Shaping a minibinder against a Streptomyces TetR family C-terminal domain

The target was the C-terminal domain-containing protein of a TetR family transcriptional regulator from Streptomyces, and the binder was a three-helix protein of 74 residues.

Target sequence: MHTVMEKMDEEWKRIFTSLIEEGMARDEFHCADARAATWRITLFLDGLAVQMIARRGVPKKKKKEAAAWMREHAAAELGIDVESLGSRR

Starting binder: EPSSVFKKAVSALVIRQLFKYIFPAFLNGIDRKEAKKKAKEILKDIFGVDEEFIDKFEDYIKELEEEIKKKKKR

Here is the predicted structure of the unmutated complex.
């Protein structure tokens, strides 16, 4: 049971780290360590998902705010200007 | 056509989280149609991902179903 989930999670972390490295090579991201950024972003998202996405009764507006917060946190970890995300209200 | 690498990265994060929270339902034989529907609603309504990524999500679900099939052999 855990083996399939662990294998998929490892594969996704590998893919995400590769995407960060690609962004660094294209000068779109400015971070010191792609693997560390992967770890920090996924930990934040895991906590956010438990609180806002998986819980019942959370209003749709609050879920959208959580998604925006996730993008802002990821942008901060990757050294991206928040305005370049195109997610201003 | 290349899209922003950040947009791809965010979509990958969203798909990962949906797999983590839908996967136990698939393993336990809970209604797969309902789980897929809820996952698509989350992707569309909350994260604002486009239809192309929703289609990729269905490809990942197919892959997951094949992995579960391998585990049910005893």
């Amino acid at each position: 049971m855990h083996t399939v989930m662990e294998k998929m999670d490892e594969e996704w972390k590998r893919i995400f780290t590769s995407l960060i490295e690609e962004g660094m090579a294209r000068d779109e991201f400015h971070c010191a360590d792609a693997r560390a950024a992967t770890w920090r972003i996924t930990l934040f998202l895991d906590g956010l998902a438990v609180q806002m996405i998986a819980r019942r009764g959370v209003p749709k507006k609050k879920k959208k705010e959580a998604a925006a917060w996730m993008r802002e946190h990821a942008a901060a970890e990757l050294g991206i200007d928040v305005e370049s995300l195109g997610s201003r209200r | 056509e290349p899209s922003s690498v950040f947009k791809k990265a965010v979509s990958a994060l969203v798909i990962r989280q949906l797999f983590k929270y839908i996967f136990p339902a698939f393993l336990n034989g809970i209604d797969r149609k309902e789980a897929k529907k809820k996952a698509k609603e989350i992707l569309k309504d909350i994260f604002g991902v486009d239809e192309e990524f929703i289609d990729k999500f269905e490809d990942y679900i197919k892959e997951l179903e094949e992995e579960i099939k391998k585990k049910k052999k005893r």

The site was a largely helical surface, where greasy target residues such as W12, F16, L45, I53 and M70 were mixed with the acids D9 and D46. The binder laid its first helix across it, with the other two touching the margins. All structures and outcomes here were computed, and none was measured. In each round a script changed the parent, meaning the best design so far, and the variant was compared with it.

1. Round one tried V5I+A12Q+K20V, all in the first helix. V5 had sat against target E22, G23, R26, E28 and F29, A12 against target W12, and K20 had formed a salt bridge with target D46. The prediction was reduced binding. The variant could not be placed reliably, so its contacts were unknown. Losing the salt bridge was a plausible cost, but the three changes could not be separated.

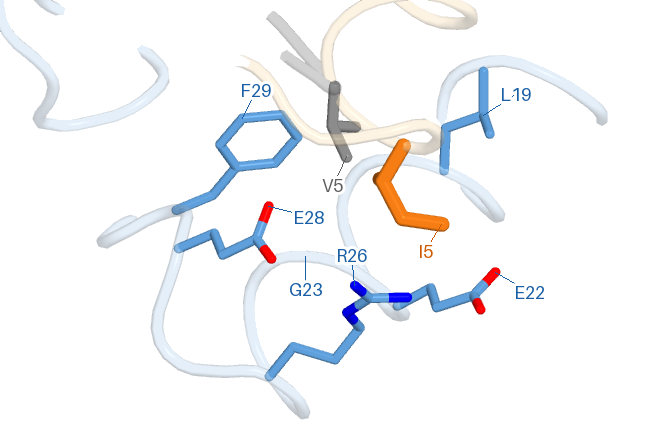
V5I near target E22, R26 and F29, with the old side chain gray, the new one orange and target residues blue. Each close-up shows one of several predicted models, with close polar atoms joined by dashes; only those that persist from model to model count as bonds in the text.

2. Next came A12E+F47I. A12 had touched target W12, while F47, in the second helix, had lain against target I53, A67 and M70, with a backbone hydrogen bond to R71. The changes were predicted to make the binder bind worse, and no dependable complex emerged. A charge beside the tryptophan may have been costly, or isoleucine may have covered less of the greasy patch than the ring had.

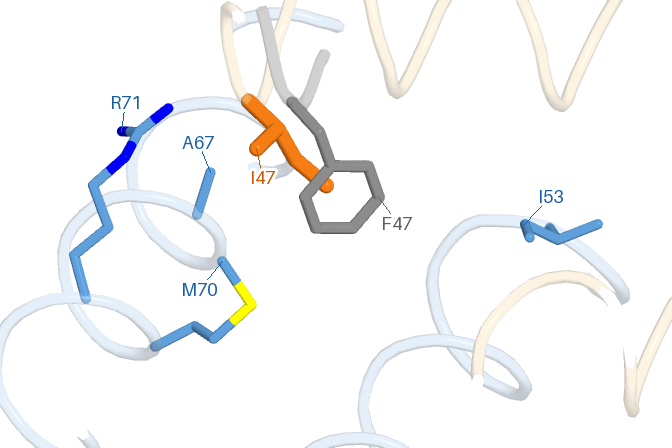
F47I with target I53, A67, M70 and R71.

3. Y60S+L64I altered the third helix, where Y60 had rested on target W12 and L64 on target M8. In the model this pair underperformed the parent, and its position on the target was uncertain. Serine gives up an aromatic surface and isoleucine branches closer to the backbone than leucine, so either could have loosened this edge.

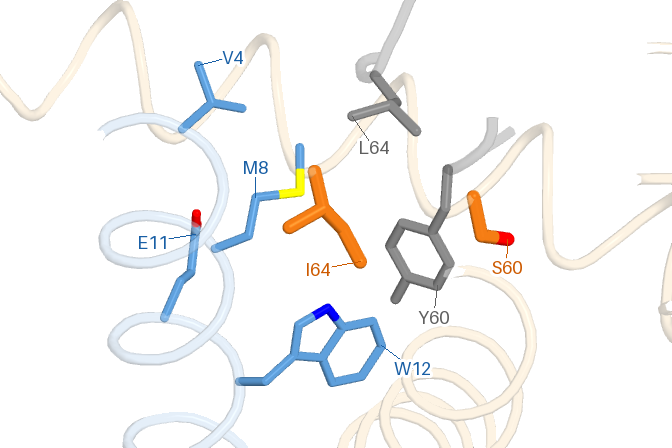
Y60S+L64I laid onto the parent's pose, with target V4, M8, E11 and W12.

4. Q17L+I42L+E67T touched all three helices. Q17 had contacted target L45 and hydrogen-bonded to D46, I42 had grazed target I53, and E67 had grazed target V4. This variant was predicted to bind better and became the parent. The pose shifted, with L17 meeting target L45 and I53, L42 meeting M52 and I53, and T67 making no lasting contact. Binder F6 left target A74, A75 and L78 for S84, while binder A12 and L13 picked up target F16 and W12, respectively. The two leucines probably made a better hydrophobic seal around target I53, though neither was tested alone.

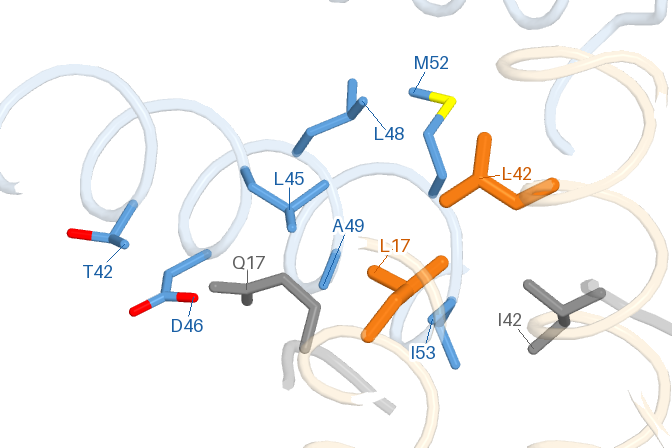
Q17L+I42L with target L45, D46, M52 and I53.

5. V5T+V10N put polar groups early in the first helix. V5 now lay against target E22, R26 and F29, and V10 only brushed target L85. Predicted affinity was about maintained, and the parent stayed. In a shifted pose, T5 hydrogen-bonded to target E28 and kept F29, while N10 leaned on L85. Binder L13 and L17 gained target M70, but L13 lost W12 and binder K38 lost I53. The gains and losses seemed to cancel.

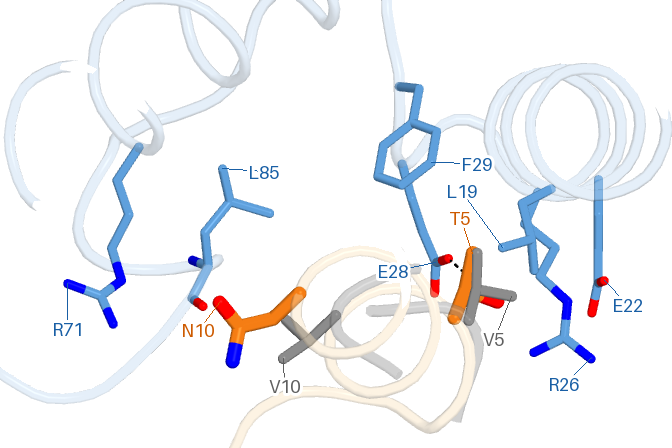
V5T+V10N with target E22, E28, F29 and L85.

6. In R16E+F26L+I46V, the central change was at R16, which had salt bridges to target D9 and D46 and lay along W12, T42 and L45, close to the like charge of K13. F26 had touched target V50, and I46 had touched target L48, A67 and M70, with a backbone hydrogen bond to R71. The computed verdict was weaker binding, with no trustworthy pose. A glutamate between two aspartates should be repelled, although trimming two hydrophobic side chains may also have hurt.

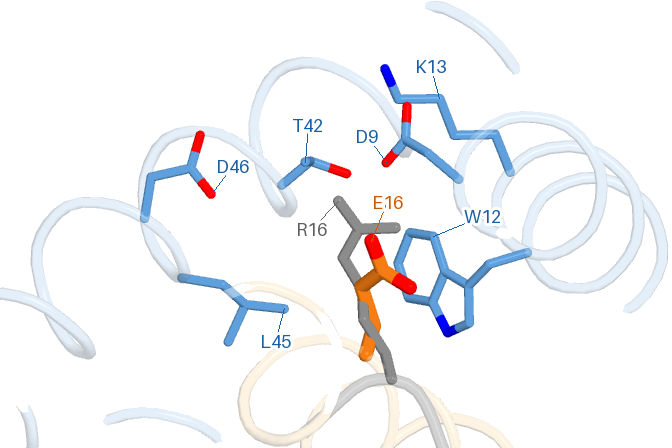
R16E with target D9, W12, K13 and D46.

7. R16F+L64Q+I68D replaced the same arginine, along with L64, which had covered target M8, and I68, which had covered target V4. These changes were expected to make it bind far worse. The model settled on no clear arrangement. Phenylalanine offers the target's acids no polar partner, and two greasy contacts had turned polar at once, so there were several likely causes.

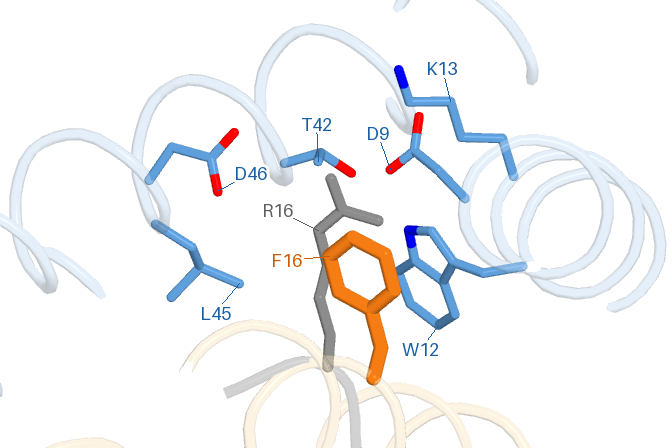
R16F with target D9, W12, L45 and D46.

8. F6N+R16Y exchanged the arginine and its two salt bridges for another ring, and removed F6 from target F29, I80 and S84. The pair roughly matched the parent in the prediction and was not carried forward. Y16 kept target W12, T42 and L45 and hydrogen-bonded to D46, while binder K20 took up a salt bridge with target D9. N6 made only glancing contacts. The hydroxyl, which phenylalanine lacks, may have let a ring sit beside the acids, although the accompanying changes differed between these rounds.

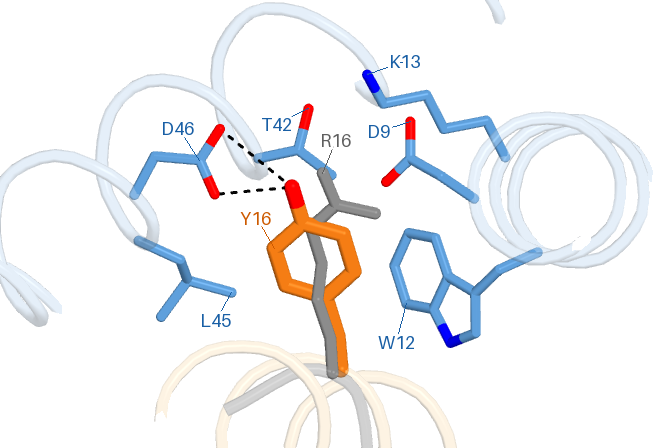
R16Y with target D9, W12, T42, L45 and D46.

9. Then came L17E+K20E+D45V. L17 had lain on target L45 and I53, K20 had paired with target D46, and binder D45 had shared a backbone hydrogen bond with target R71. The variant was modelled to bind far worse and could not be docked with any certainty. Most likely E17 put a charge on a hydrophobic patch while E20 turned attraction to D46 into repulsion.

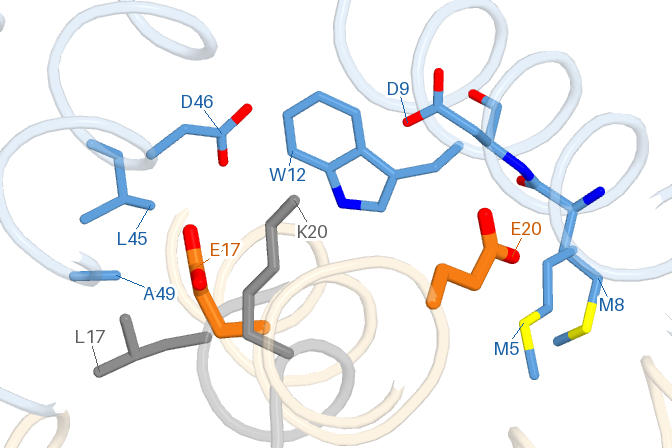
L17E+K20E with target D9, L45, D46 and A49.

10. V5I+F6I+Y21A stayed within the first helix. V5 had touched target E22, R26 and F29, F6 had touched target F29, I80 and S84, and Y21 had no regular partner in this pose. Predicted affinity increased, giving a new parent. I5 met target E22, G23 and F29, I6 kept the phenylalanine's partners, and A21 stayed clear. Binder I46 gained contact with target R71 as binder D45 lost its hydrogen bond there. These modest differences did not explain the gain, but V5I now looked a less likely culprit in round one.

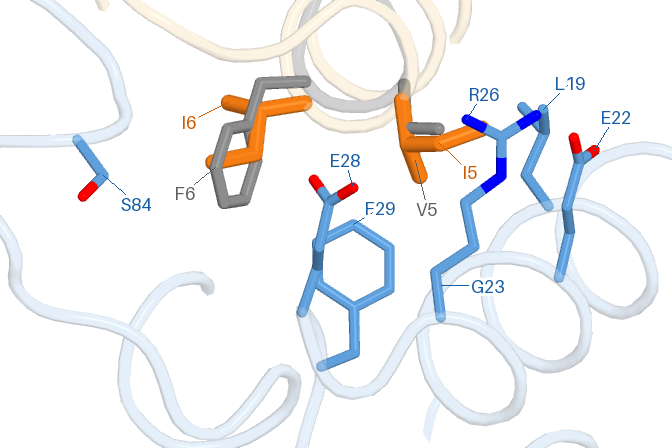
V5I+F6I with target E22, G23, F29 and S84.

11. R16F+L17R+L64E took R16 from between target D9 and D46, L17 from target L45, A49 and I53, and L64 from a light touch on target M8. The calculation called for a large loss of binding and gave no credible pose. The arginine at 17 evidently did not replace the one at 16. Like glutamate before it, it probably suited the greasy surface poorly, though neither charge was tried alone.

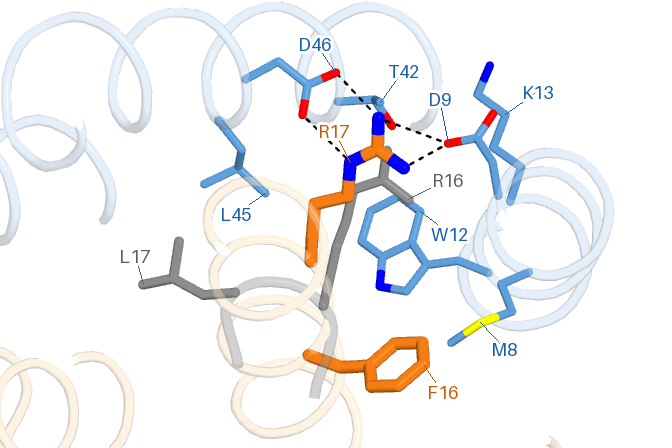
R16F+L17R with target D9, W12, L45 and D46.

12. The next pair was A12Q+N28K. A12 had lain against target W12 and F16, with a backbone hydrogen bond to W12, and N28 had made no consistent contact. Together they were predicted to make it bind better, and both were kept. Q12 preserved those contacts and added a hydrogen bond to W12, K28 just reached target A54, and binder L13 lost target L45. The added bond was the likelier source of the gain. A12Q had also been in round one, so its companions or the earlier pose may have been the trouble then.

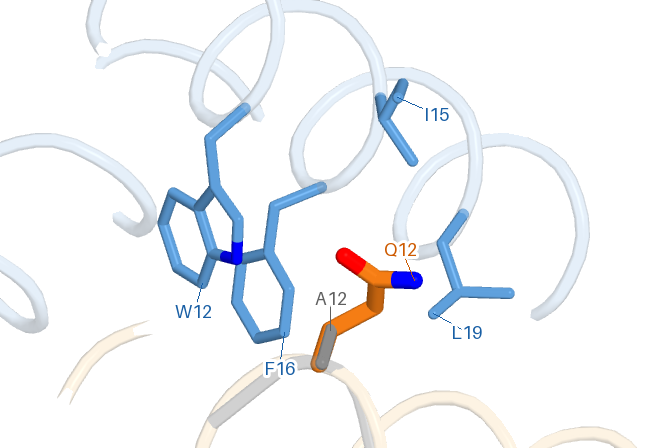
A12Q with target W12, I15, F16 and L19.

13. In V10A+D45N+G48D, V10 had touched target L85, D45 had formed a salt bridge with target K64, and G48, in a loop, had bonded backbone to backbone with target S87. The set was computed to underperform the parent. The pose moved; A10 still reached L85 and D48 kept a backbone bond to S87, but N45 only skimmed target K60 and K64. Losing the salt bridge may have mattered, as may replacing a flexible loop glycine.

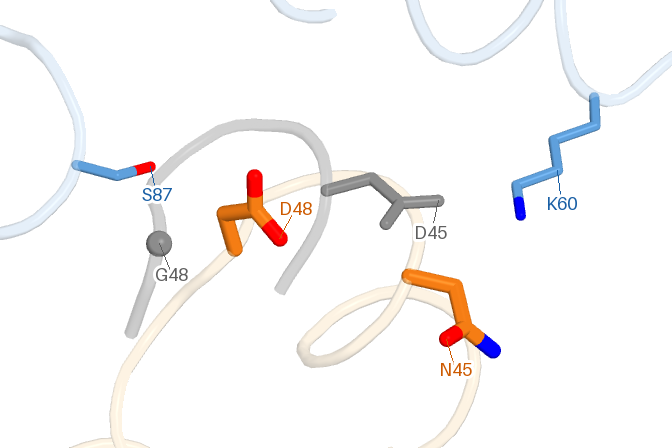
D45N+G48D with target K60 and S87, the old binder laid onto the new pose.

14. P24E+A25T+Y60E changed three residues that had no persistent contact with the target in this parent. The variant was predicted to bind better and took over as parent. E24 lightly touched target V50 and A54, while T25 and E60 stayed clear. Binder L13 regained target L45, K20 gained A49 and A21 gained I53, whereas binder L27 left target A49 and V50. Removing a proline from the first helix may have let it settle differently, but that change was not isolated.

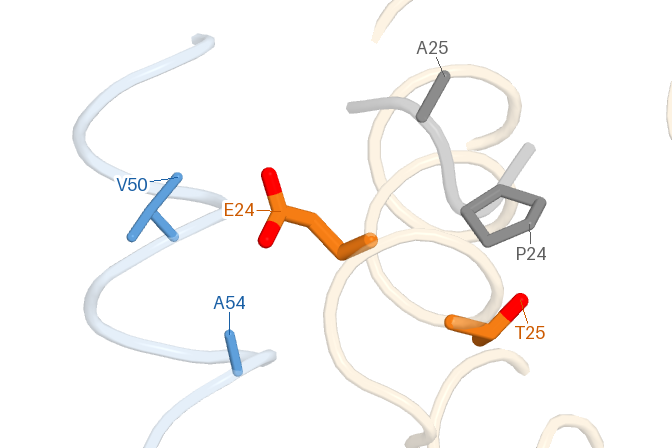
P24E+A25T with target V50 and A54.

15. P2L+A39S+K71L was spread along the chain. P2 had been free of the target, A39 had brushed target I53, and K71 had rested on target V4. Predicted affinity decreased. L2 grazed target S84, L85 and G86, S39 still brushed I53, and L71 lay on target M1. Despite a few gains, binder I6 lost target I80, F23 lost V4 and L27 lost M5, which suggested looser packing at both ends of the first helix.

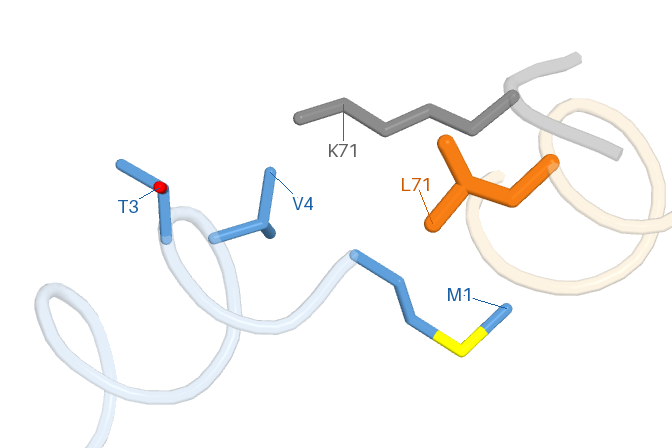
K71L with target M1, T3 and V4.

16. P2L+A39S+R74Q repeated two of those changes, at the free P2 and at A39 beside target I53, and added one at R74, which had no regular partner. The prediction was reduced binding. L2 and Q74 made no lasting contact, S39 stayed at the edge of I53, and the same losses at target I80, V4 and M5 recurred. That pointed to the shared P2L+A39S pair, without telling which member was responsible.

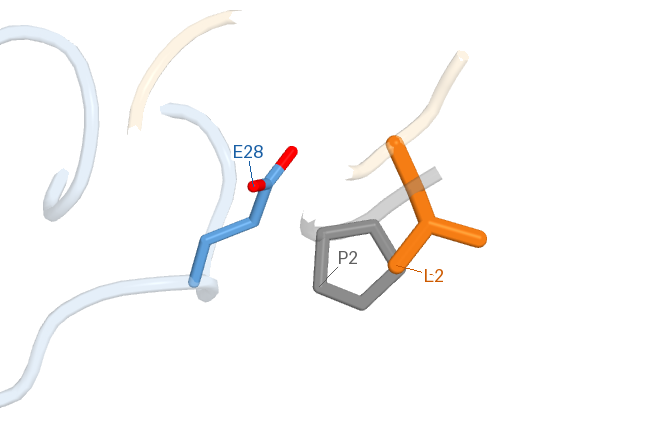
P2L with target E28.

17. I15L+R74Q changed two residues that were not holding the target in this parent. They were predicted to make it bind better, and both were retained. Neither new side chain engaged the target. Binder E24 settled on target A54, binder R16 was no longer close to target K13, and binder D45 lost a backbone hydrogen bond to target R71. The contacts offered little explanation; leucine's greater liking for helices, or relief of the like-charge approach, may have helped.

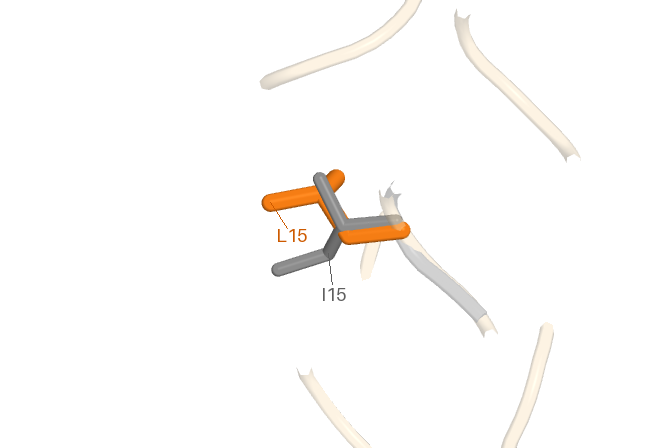
I15L, with no target residue close enough to be drawn.

The round 17 variant was the best overall, with a confidently modelled interface and far better predicted binding than the start. It carried the changes from rounds 4, 10, 12, 14 and 17.

Final binder: EPSSIIKKAVSQLVLRLLFKAIFETFLKGIDRKEAKKKAKELLKDIFGVDEEFIDKFEDEIKELEETIKKKKKQ

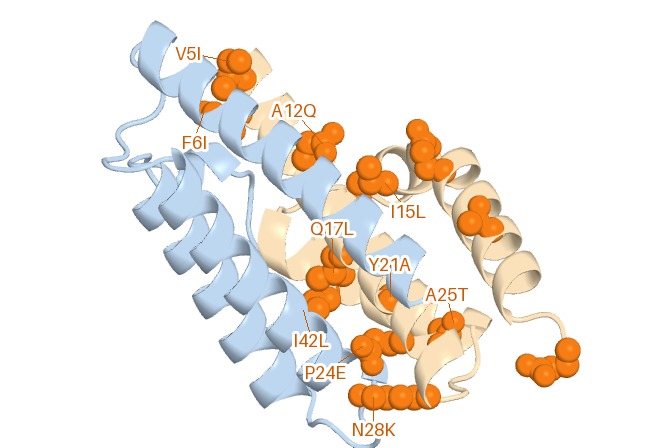
The final complex, with the target pale blue, the binder pale orange and side chains that differ from the start as orange spheres.

The predictions favored a first helix that matched the target's mixture of grease and acid. Isoleucines at binder 5 and 6 lay against target F29, glutamine at 12 both covered and hydrogen-bonded to target W12, and L13 met target W12, F16 and L45. Position 16 suited a large side chain with a hydrogen-bond donor: arginine bridged target D9 and D46, and tyrosine was tolerated. Lysine remained at 20, beside target D46, although its salt bridge was absent from the final model.

Around that helix, the models favored leucines at binder 17 and 42 against target I53, I46 against target M70, and an acid at 45 facing target K64. Binder F23, L27, L64 and I68 gave hydrophobic cover to the target's first few residues, from M1 to M8.

The predictions disfavored variants with glutamate or phenylalanine at binder 16, a charge at 17, loss of the lysine at 20 or the acid at 45, replacement of L64, or the P2L+A39S pair. Since every round combined changes, these were patterns across variants, and no single substitution was tested on its own.